Interviewer: The starting design is a nanobody against the CRM domain-containing protein of an Opitutae bacterium.

Target: MSYTLTGKDRGRLKSLAKTRPVDLKVGKKGITDNLLSEIRRLIENEPLLKLRLSPDKSLRLEQISELEGKLPVSLIAMVGKTASFLKLDP

Nanobody: QVQLVESGGGLVQAGGSLRLSCAASGSIDDIAVMGWYRQAPGKERELVAAINLLTGNPYYADSVKGRFTISRDNAKNTVYLQMNSLKPEDTAVYYCAATYAADFATYWGQGTQVTVSS

The predicted pose of the binder on its target:
């Protein structure tokens, strides 16, 4: 399935996510209640969230699944151990 | 522009089940998320469930966790909302929604009425 509009719009979003500074780093304790509270505060008025996740790929994927299940956010890009999420429209 | 067509709404007794369907057509290539919102009379619209089309990971509002299941047909551009153990407070117009990653815009279907009688 090719793009109906252009790949330009999707490329622009990925470029913005790539250059955005990391908002929070997930530490050795993982996805804690304190981290979730901070994320909810950050996405209150921001459409994008960029997190640094585990250096371990398997754990990183589990962290992404947990975040998407617990927060109204959806993964749109990964670069190395950083992941960018889009806030779902309330 | 995407077109979203909902179906499956209706009248059901408390404790019953319904399955909503949403078929997407048109400009579907860059849809990142599909999901369901609902609005009851006199209340604000609320997100019920969503599924990330890239990861397959679902999100559920607390009020529906364990009772509702969102899924998609990989062969079709269709998402489903299976609603079990329905309560009168689930009564609302349910809207299918699609969110594009490029501009964060959410596009809506016309809605389908779900009525749960006590």
């Amino acid at each position: 399935m090719s793009y109906t509009l252009t790949g330009k719009d999707r490329g622009r979003l990925k470029s913005l996510a790539k250059t955005r500074p990391v908002d929070l780093k997930v530490g050795k304790k993982g996805i804690t209640d304190n981290l979730l509270s901070e994320i909810r505060r950050l996405i209150e008025n921001e459409p994008l969230l960029k997190l640094r996740l585990s250096p371990d790929k398997s754990l990183r994927l589990e962290q992404i699944s947990e975040l998407e299940g617990k927060l109204p956010v959806s993964l749109i890009a990964m670069v190395g151990k950083t992941a960018s999420f889009l806030k779902l429209d309330p | 522009q995407v077109q979203l067509v909902e179906s499956g709404g209706g009248l059901v007794q408390a404790g019953g089940s319904l399955r909503l369907s949403c078929a997407a057509s048109g400009s579907i290539d860059d849809i990142a998320v599909m999901g369901w919102y609902r609005q009851a009379p006199g209340k604000e619209r609320e997100l019920v469930a969503a599924i990330n089309l890239l990861t397959g990971n679902p999100y559920y509002a607390d009020s529906v966790k364990g009772r509702f299941t969102i899924s998609r047909d990989n062969a079709k551009n269709t998402v489903y909302l299976q609603m079990n153990s329905l309560k009168p407070e689930d009564t609302a117009v349910y809207y299918c929604a699609a969110t594009y990653a490029a501009d964060f815009a959410t596009y809506w279907g016309q809605g389908t009425q779900v009525t749960v009688s006590s």

How does it sit?

Designer: All structures and outcomes here are computed, not measured in a laboratory. Numbering runs sequentially along each chain, without an antibody scheme. In CDR2, N52, T55 and N57 hydrogen-bond to the target's helical E68, while Y59 rests on target K70, L71 and P72. In CDR3, F104 lies against target L13, L48 and L86. CDR1's V33 and framework L47 cover target L88, and framework Y37 and CDR3's T106 hold target D89.

Interviewer: What about Y to L at position 59 with T to P at position 106?

Designer: That step is expected to hurt badly, and no reliable pose emerges. Leucine lacks the ring that rests on target P72, and proline lacks a hydroxyl for target D89. Either could matter.

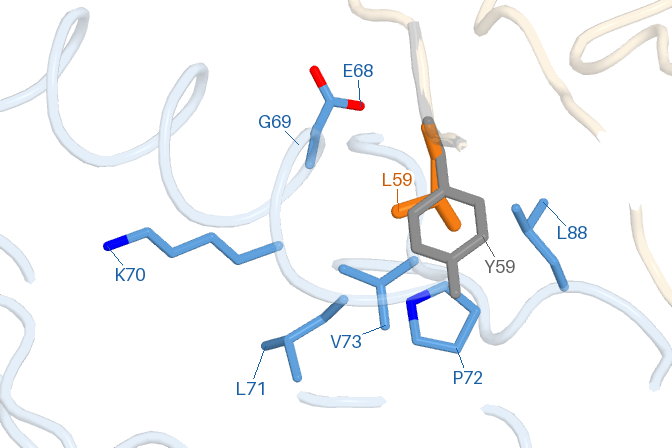
Y to L at position 59, overlaid on the earlier pose near target K70, L71 and P72, with the old side chain gray, the new orange and target residues blue. Dashes in these pictures mark polar contacts in a single prediction; the discussion ignores those that don't recur across predictions.

Interviewer: T to V at position 55 with N to D at position 57?

Designer: They score about level, so the starting design stays the running best. Both give up hydrogen bonds to target E68, and D57 puts a like charge beside it. The pose shifts, and new contacts, including binder L54 on target L5, may compensate.

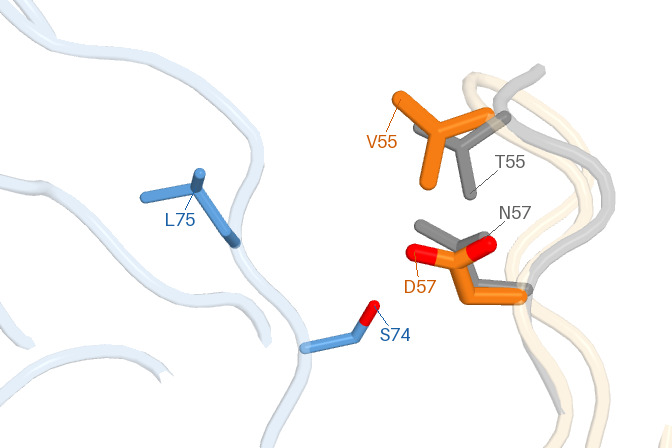
T to V at position 55 and N to D at position 57 near target S74 and L75, with the old binder overlaid on the new pose.

Interviewer: D to T at position 29, in CDR1, with Y to V at position 59?

Designer: This is inferior by the score. Position 29 only grazes the target either way. The smaller V59 leaves target K70, L71 and P72 for L88, and binder N52 and T55 release target E68 as the pose moves.

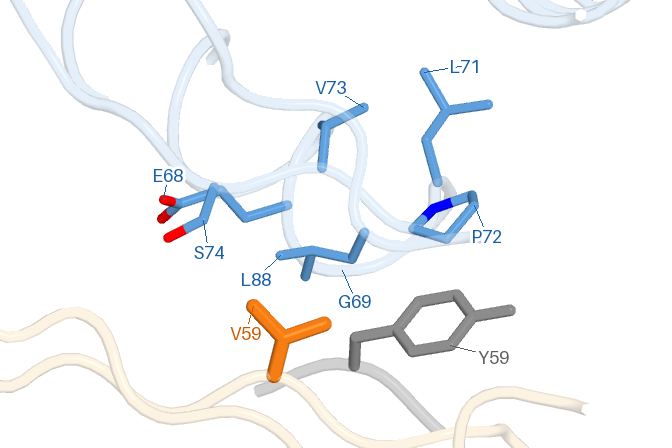
Y to V at position 59 near target L71, P72 and L88.

Interviewer: In CDR3, T to E at position 99 with A to L at position 101?

Designer: Together they are expected to hurt greatly. The originals brush target L86 and L13, respectively. A charge or extra bulk may fit poorly by those leucines, but without a dependable pose that is inference.

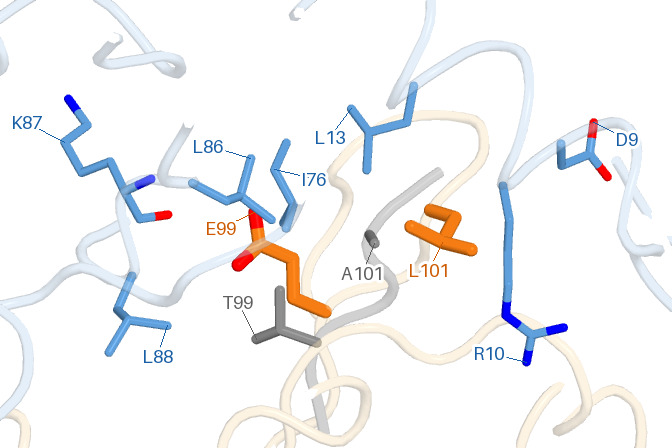
T to E at position 99 and A to L at position 101 near target L13 and L86.

Interviewer: D to K at position 29 with Y to G at position 59?

Designer: Far inferior by the score, with no trustworthy pose. Glycine removes the side chain covering target K70 to P72, which seems costlier than altering the peripheral position 29, though the effects aren't separated.

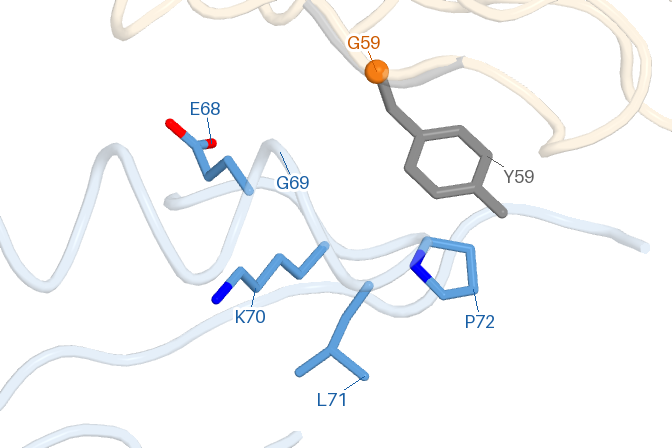
Y to G at position 59, overlaid on the earlier pose near target K70, L71 and P72.

Interviewer: N to Y at position 57 with F to W at position 104?

Designer: These are expected to hurt severely, leaving the pose uncertain. N57 hydrogen-bonds to target E68 and F104 nestles among target leucines. Larger side chains could crowd either site.

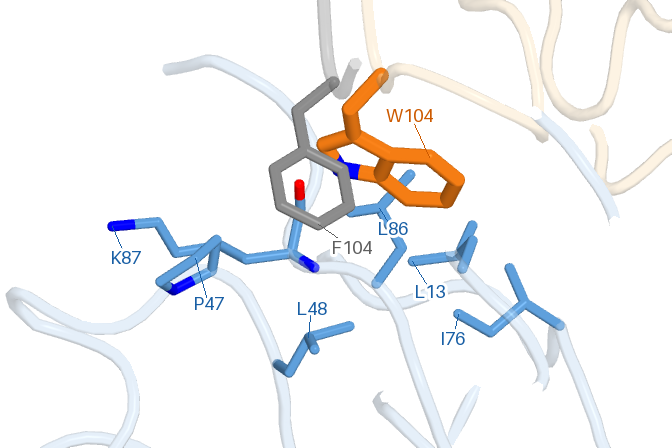
F to W at position 104, overlaid on the earlier pose near target L13, L48 and L86.

Interviewer: D to S at both positions 29 and 30?

Designer: This is expected to help and becomes the running best. The aspartates only skim target T4 and T6, whereas S30 hydrogen-bonds to target D9. Removing negative charge near that acid plausibly eases the approach. The pose shifts: binder L54 settles on target L5 and I76, N52 trades target E68 for S74, and T55 also releases E68.

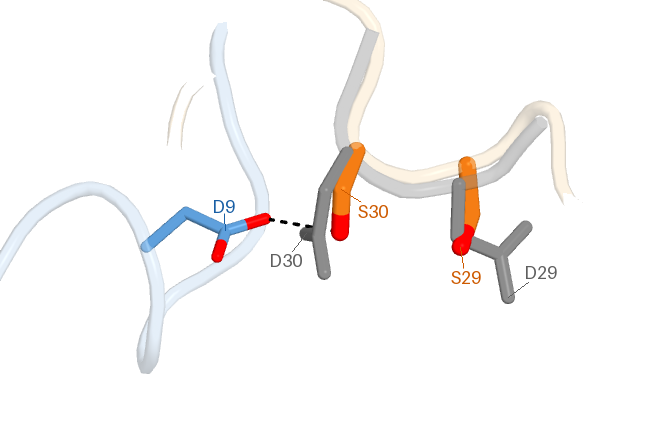
D to S at positions 29 and 30 near target D9, with the old binder overlaid on the new pose.

Interviewer: S to Q at position 29 with F to Y at position 104?

Designer: By the score, that is much inferior. Q29 makes no lasting contact. Y104 keeps target L13 and L86 but loses L16, P47 and L48, which F104 reaches in the running best. This greasy patch probably accommodates a hydroxyl poorly.

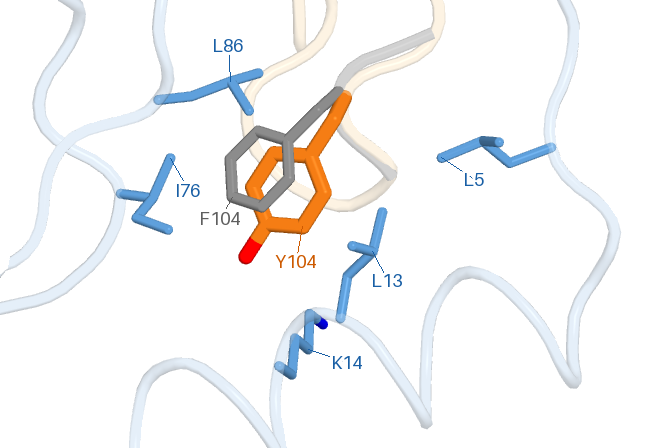
F to Y at position 104 near target L13 and L86, with the old binder overlaid on the new pose.

Interviewer: Y to H at position 59 with A to S at position 102?

Designer: Superior by the score, so both join the running best. H59 keeps a ring against target L88, giving up L71 and P72 but hydrogen-bonding to the target's E68 backbone. Position 102, in CDR3, goes from grazing target R12 to bonding it through the binder's backbone. Either bond might contribute.

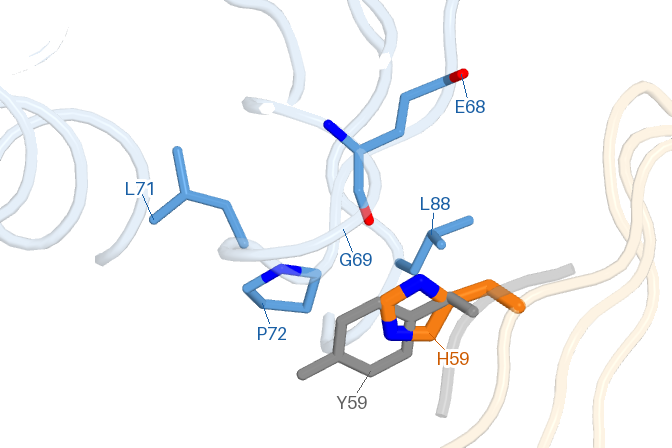
Y to H at position 59 near target E68 and L88.

Interviewer: A to Y at position 101 with S to Y at position 102?

Designer: The pair is expected to hurt substantially. Y101 hydrogen-bonds to target D9, but both backbone bonds to target R12 disappear, and Y102 finds no stable partner. Binder S30 loses target D9 and F104 loses target L13, suggesting the rings displace useful contacts.

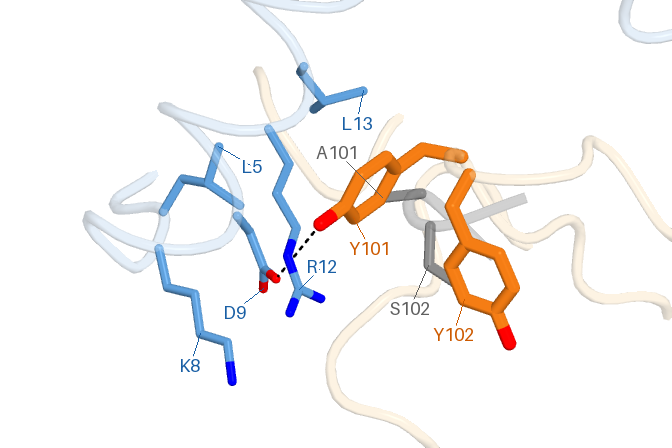
A to Y at position 101 and S to Y at position 102 near target D9, R12 and L13.

Interviewer: D to S at position 103 with T to P at position 106?

Designer: This is far inferior by the score. D103 brushes target R12 and T106 leans on target P90, while neither replacement keeps a contact. Those losses seem too small to explain it; proline may also distort CDR3.

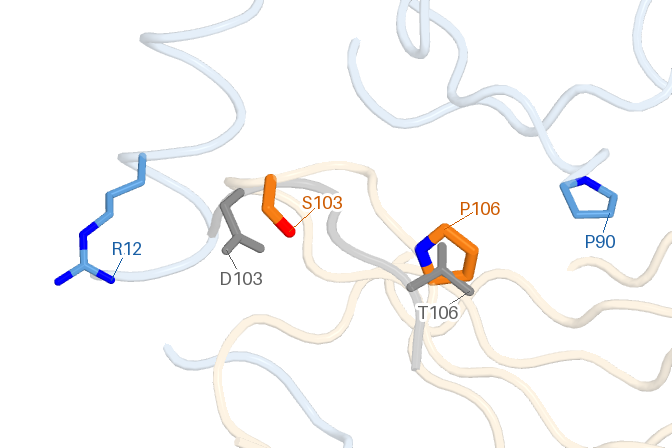
D to S at position 103 and T to P at position 106 near target R12 and P90.

Interviewer: A to G at position 32, in CDR1, with N to G at position 52?

Designer: They are expected to hurt considerably. A32 makes only light contact, but N52 hydrogen-bonds to target S74 and the L75 backbone, along a strand. Both glycines merely skim target S74, and may loosen the loops. The pose shifts, breaking binder S30's bond to target D9.

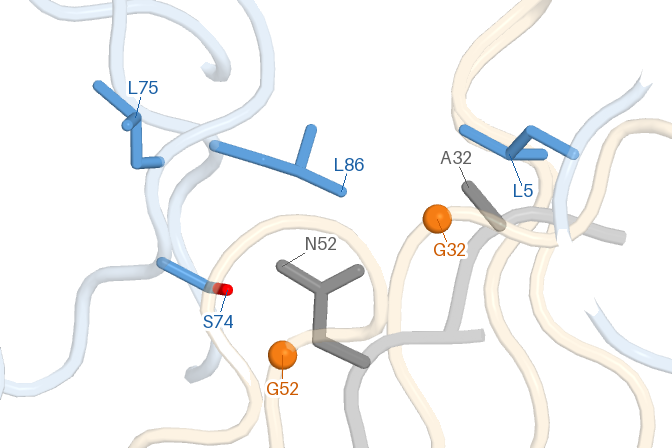
A to G at position 32 and N to G at position 52 near target S74 and L75.

Interviewer: S to R at position 30 with N to S at position 52?

Designer: The result is inferior by the score. R30 upgrades the bond with target D9 to a salt bridge, but the shorter S52 drops both strand bonds, and binder H59 loses target E68 and L88. Those losses apparently outweigh the charge pairing.

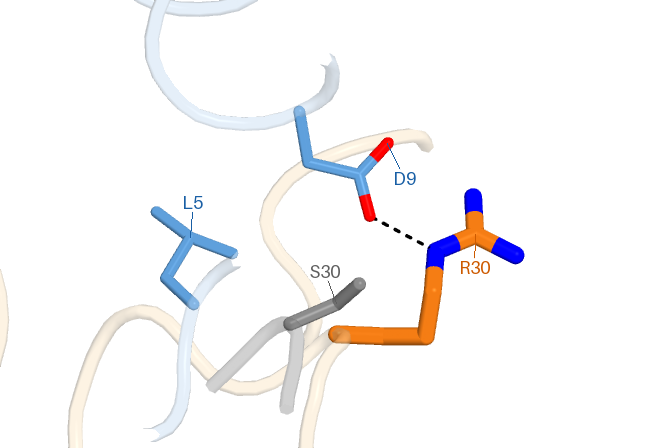
S to R at position 30 near target L5 and D9.

Interviewer: L to W at position 53, in CDR2, with S to H at position 102?

Designer: That is expected to hurt. W53 still rests on target Y3, and H102 keeps the backbone bond to target R12, so the bulk adds no new partner. Contacts elsewhere come and go without clearly explaining the outcome.

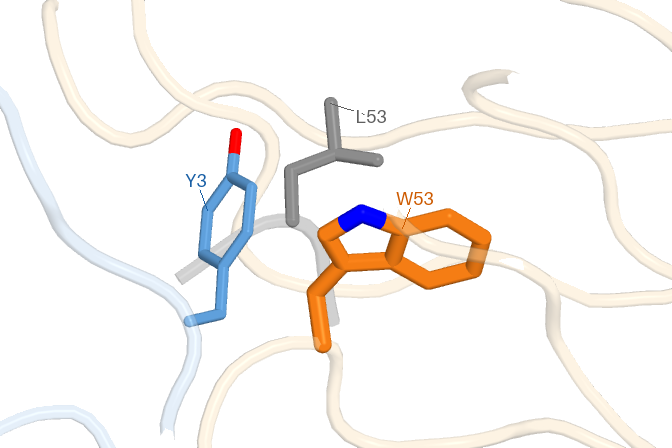
L to W at position 53 near target Y3.

Interviewer: A to I at position 32 with L to Q at position 53?

Designer: This step is superior by the score and becomes the running best. Where alanine hardly reaches the target, I32 presses against its L5 and I76. Q53 leaves target Y3 and just brushes T4. Better hydrophobic filling at 32 is the likelier cause, though it isn't tested alone.

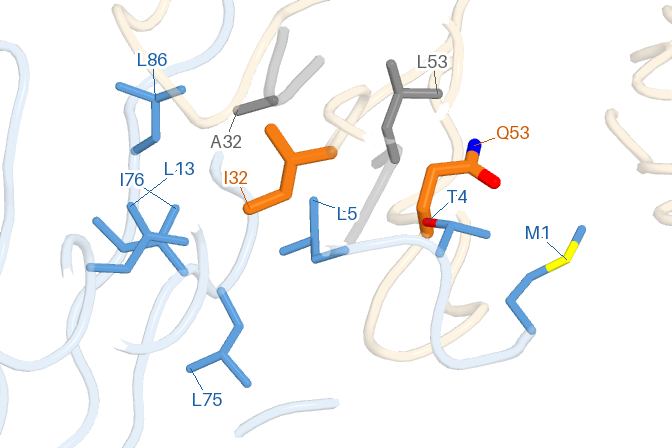
A to I at position 32 and L to Q at position 53 near target T4, L5 and I76.

Interviewer: T to D at position 99 with D to E at position 103?

Designer: They are expected to hurt heavily. The nanobody adopts a different pose: position 99 leaves target L86 for salt bridges with R10 and K14, and position 103 moves from target R12 to K18. An acid at 99 may prefer that basic surface to the leucine.

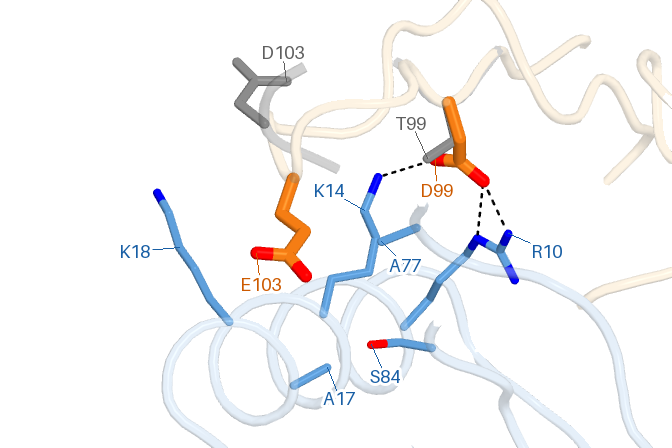
T to D at position 99 and D to E at position 103 near target R10, K14 and K18, with the old binder overlaid on the new pose.

Interviewer: Which design comes out best?

Designer: The one carrying S29, S30, I32, Q53, H59 and S102. It is far superior to the start by the score, with a confidently predicted interface.

Final design: QVQLVESGGGLVQAGGSLRLSCAASGSISSIIVMGWYRQAPGKERELVAAINQLTGNPHYADSVKGRFTISRDNAKNTVYLQMNSLKPEDTAVYYCAATYASDFATYWGQGTQVTVSS

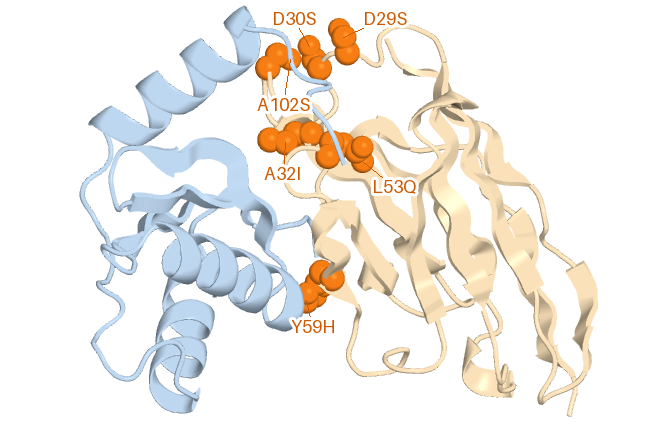
The final complex, target pale blue and binder pale orange, with changed side chains as orange spheres.

Interviewer: What does this target want from a binder?

Designer: The predictions favor hydrophobic side chains on its hydrophobic surface: F104 on target L13, L16, L48, I76 and L86, I32 and L54 on target L5 and I76, and V33 and L47 on target L88.

Around that, they favor polar partners: S30 for target D9, N52 for the target's L75 backbone and, with T55 and N57, its E68, H59 for the target backbone at E68, G69 and L71, and Y37 and T106 for target D89. Small residues at 101 and 102 suit backbone bonding to target R12.

They disfavor acids at 99, bulk at 101 and 102, larger rings at 104, proline at 106, shortening N52 and removing the ring at 59. Since replacements come in pairs, each individual preference remains an inference.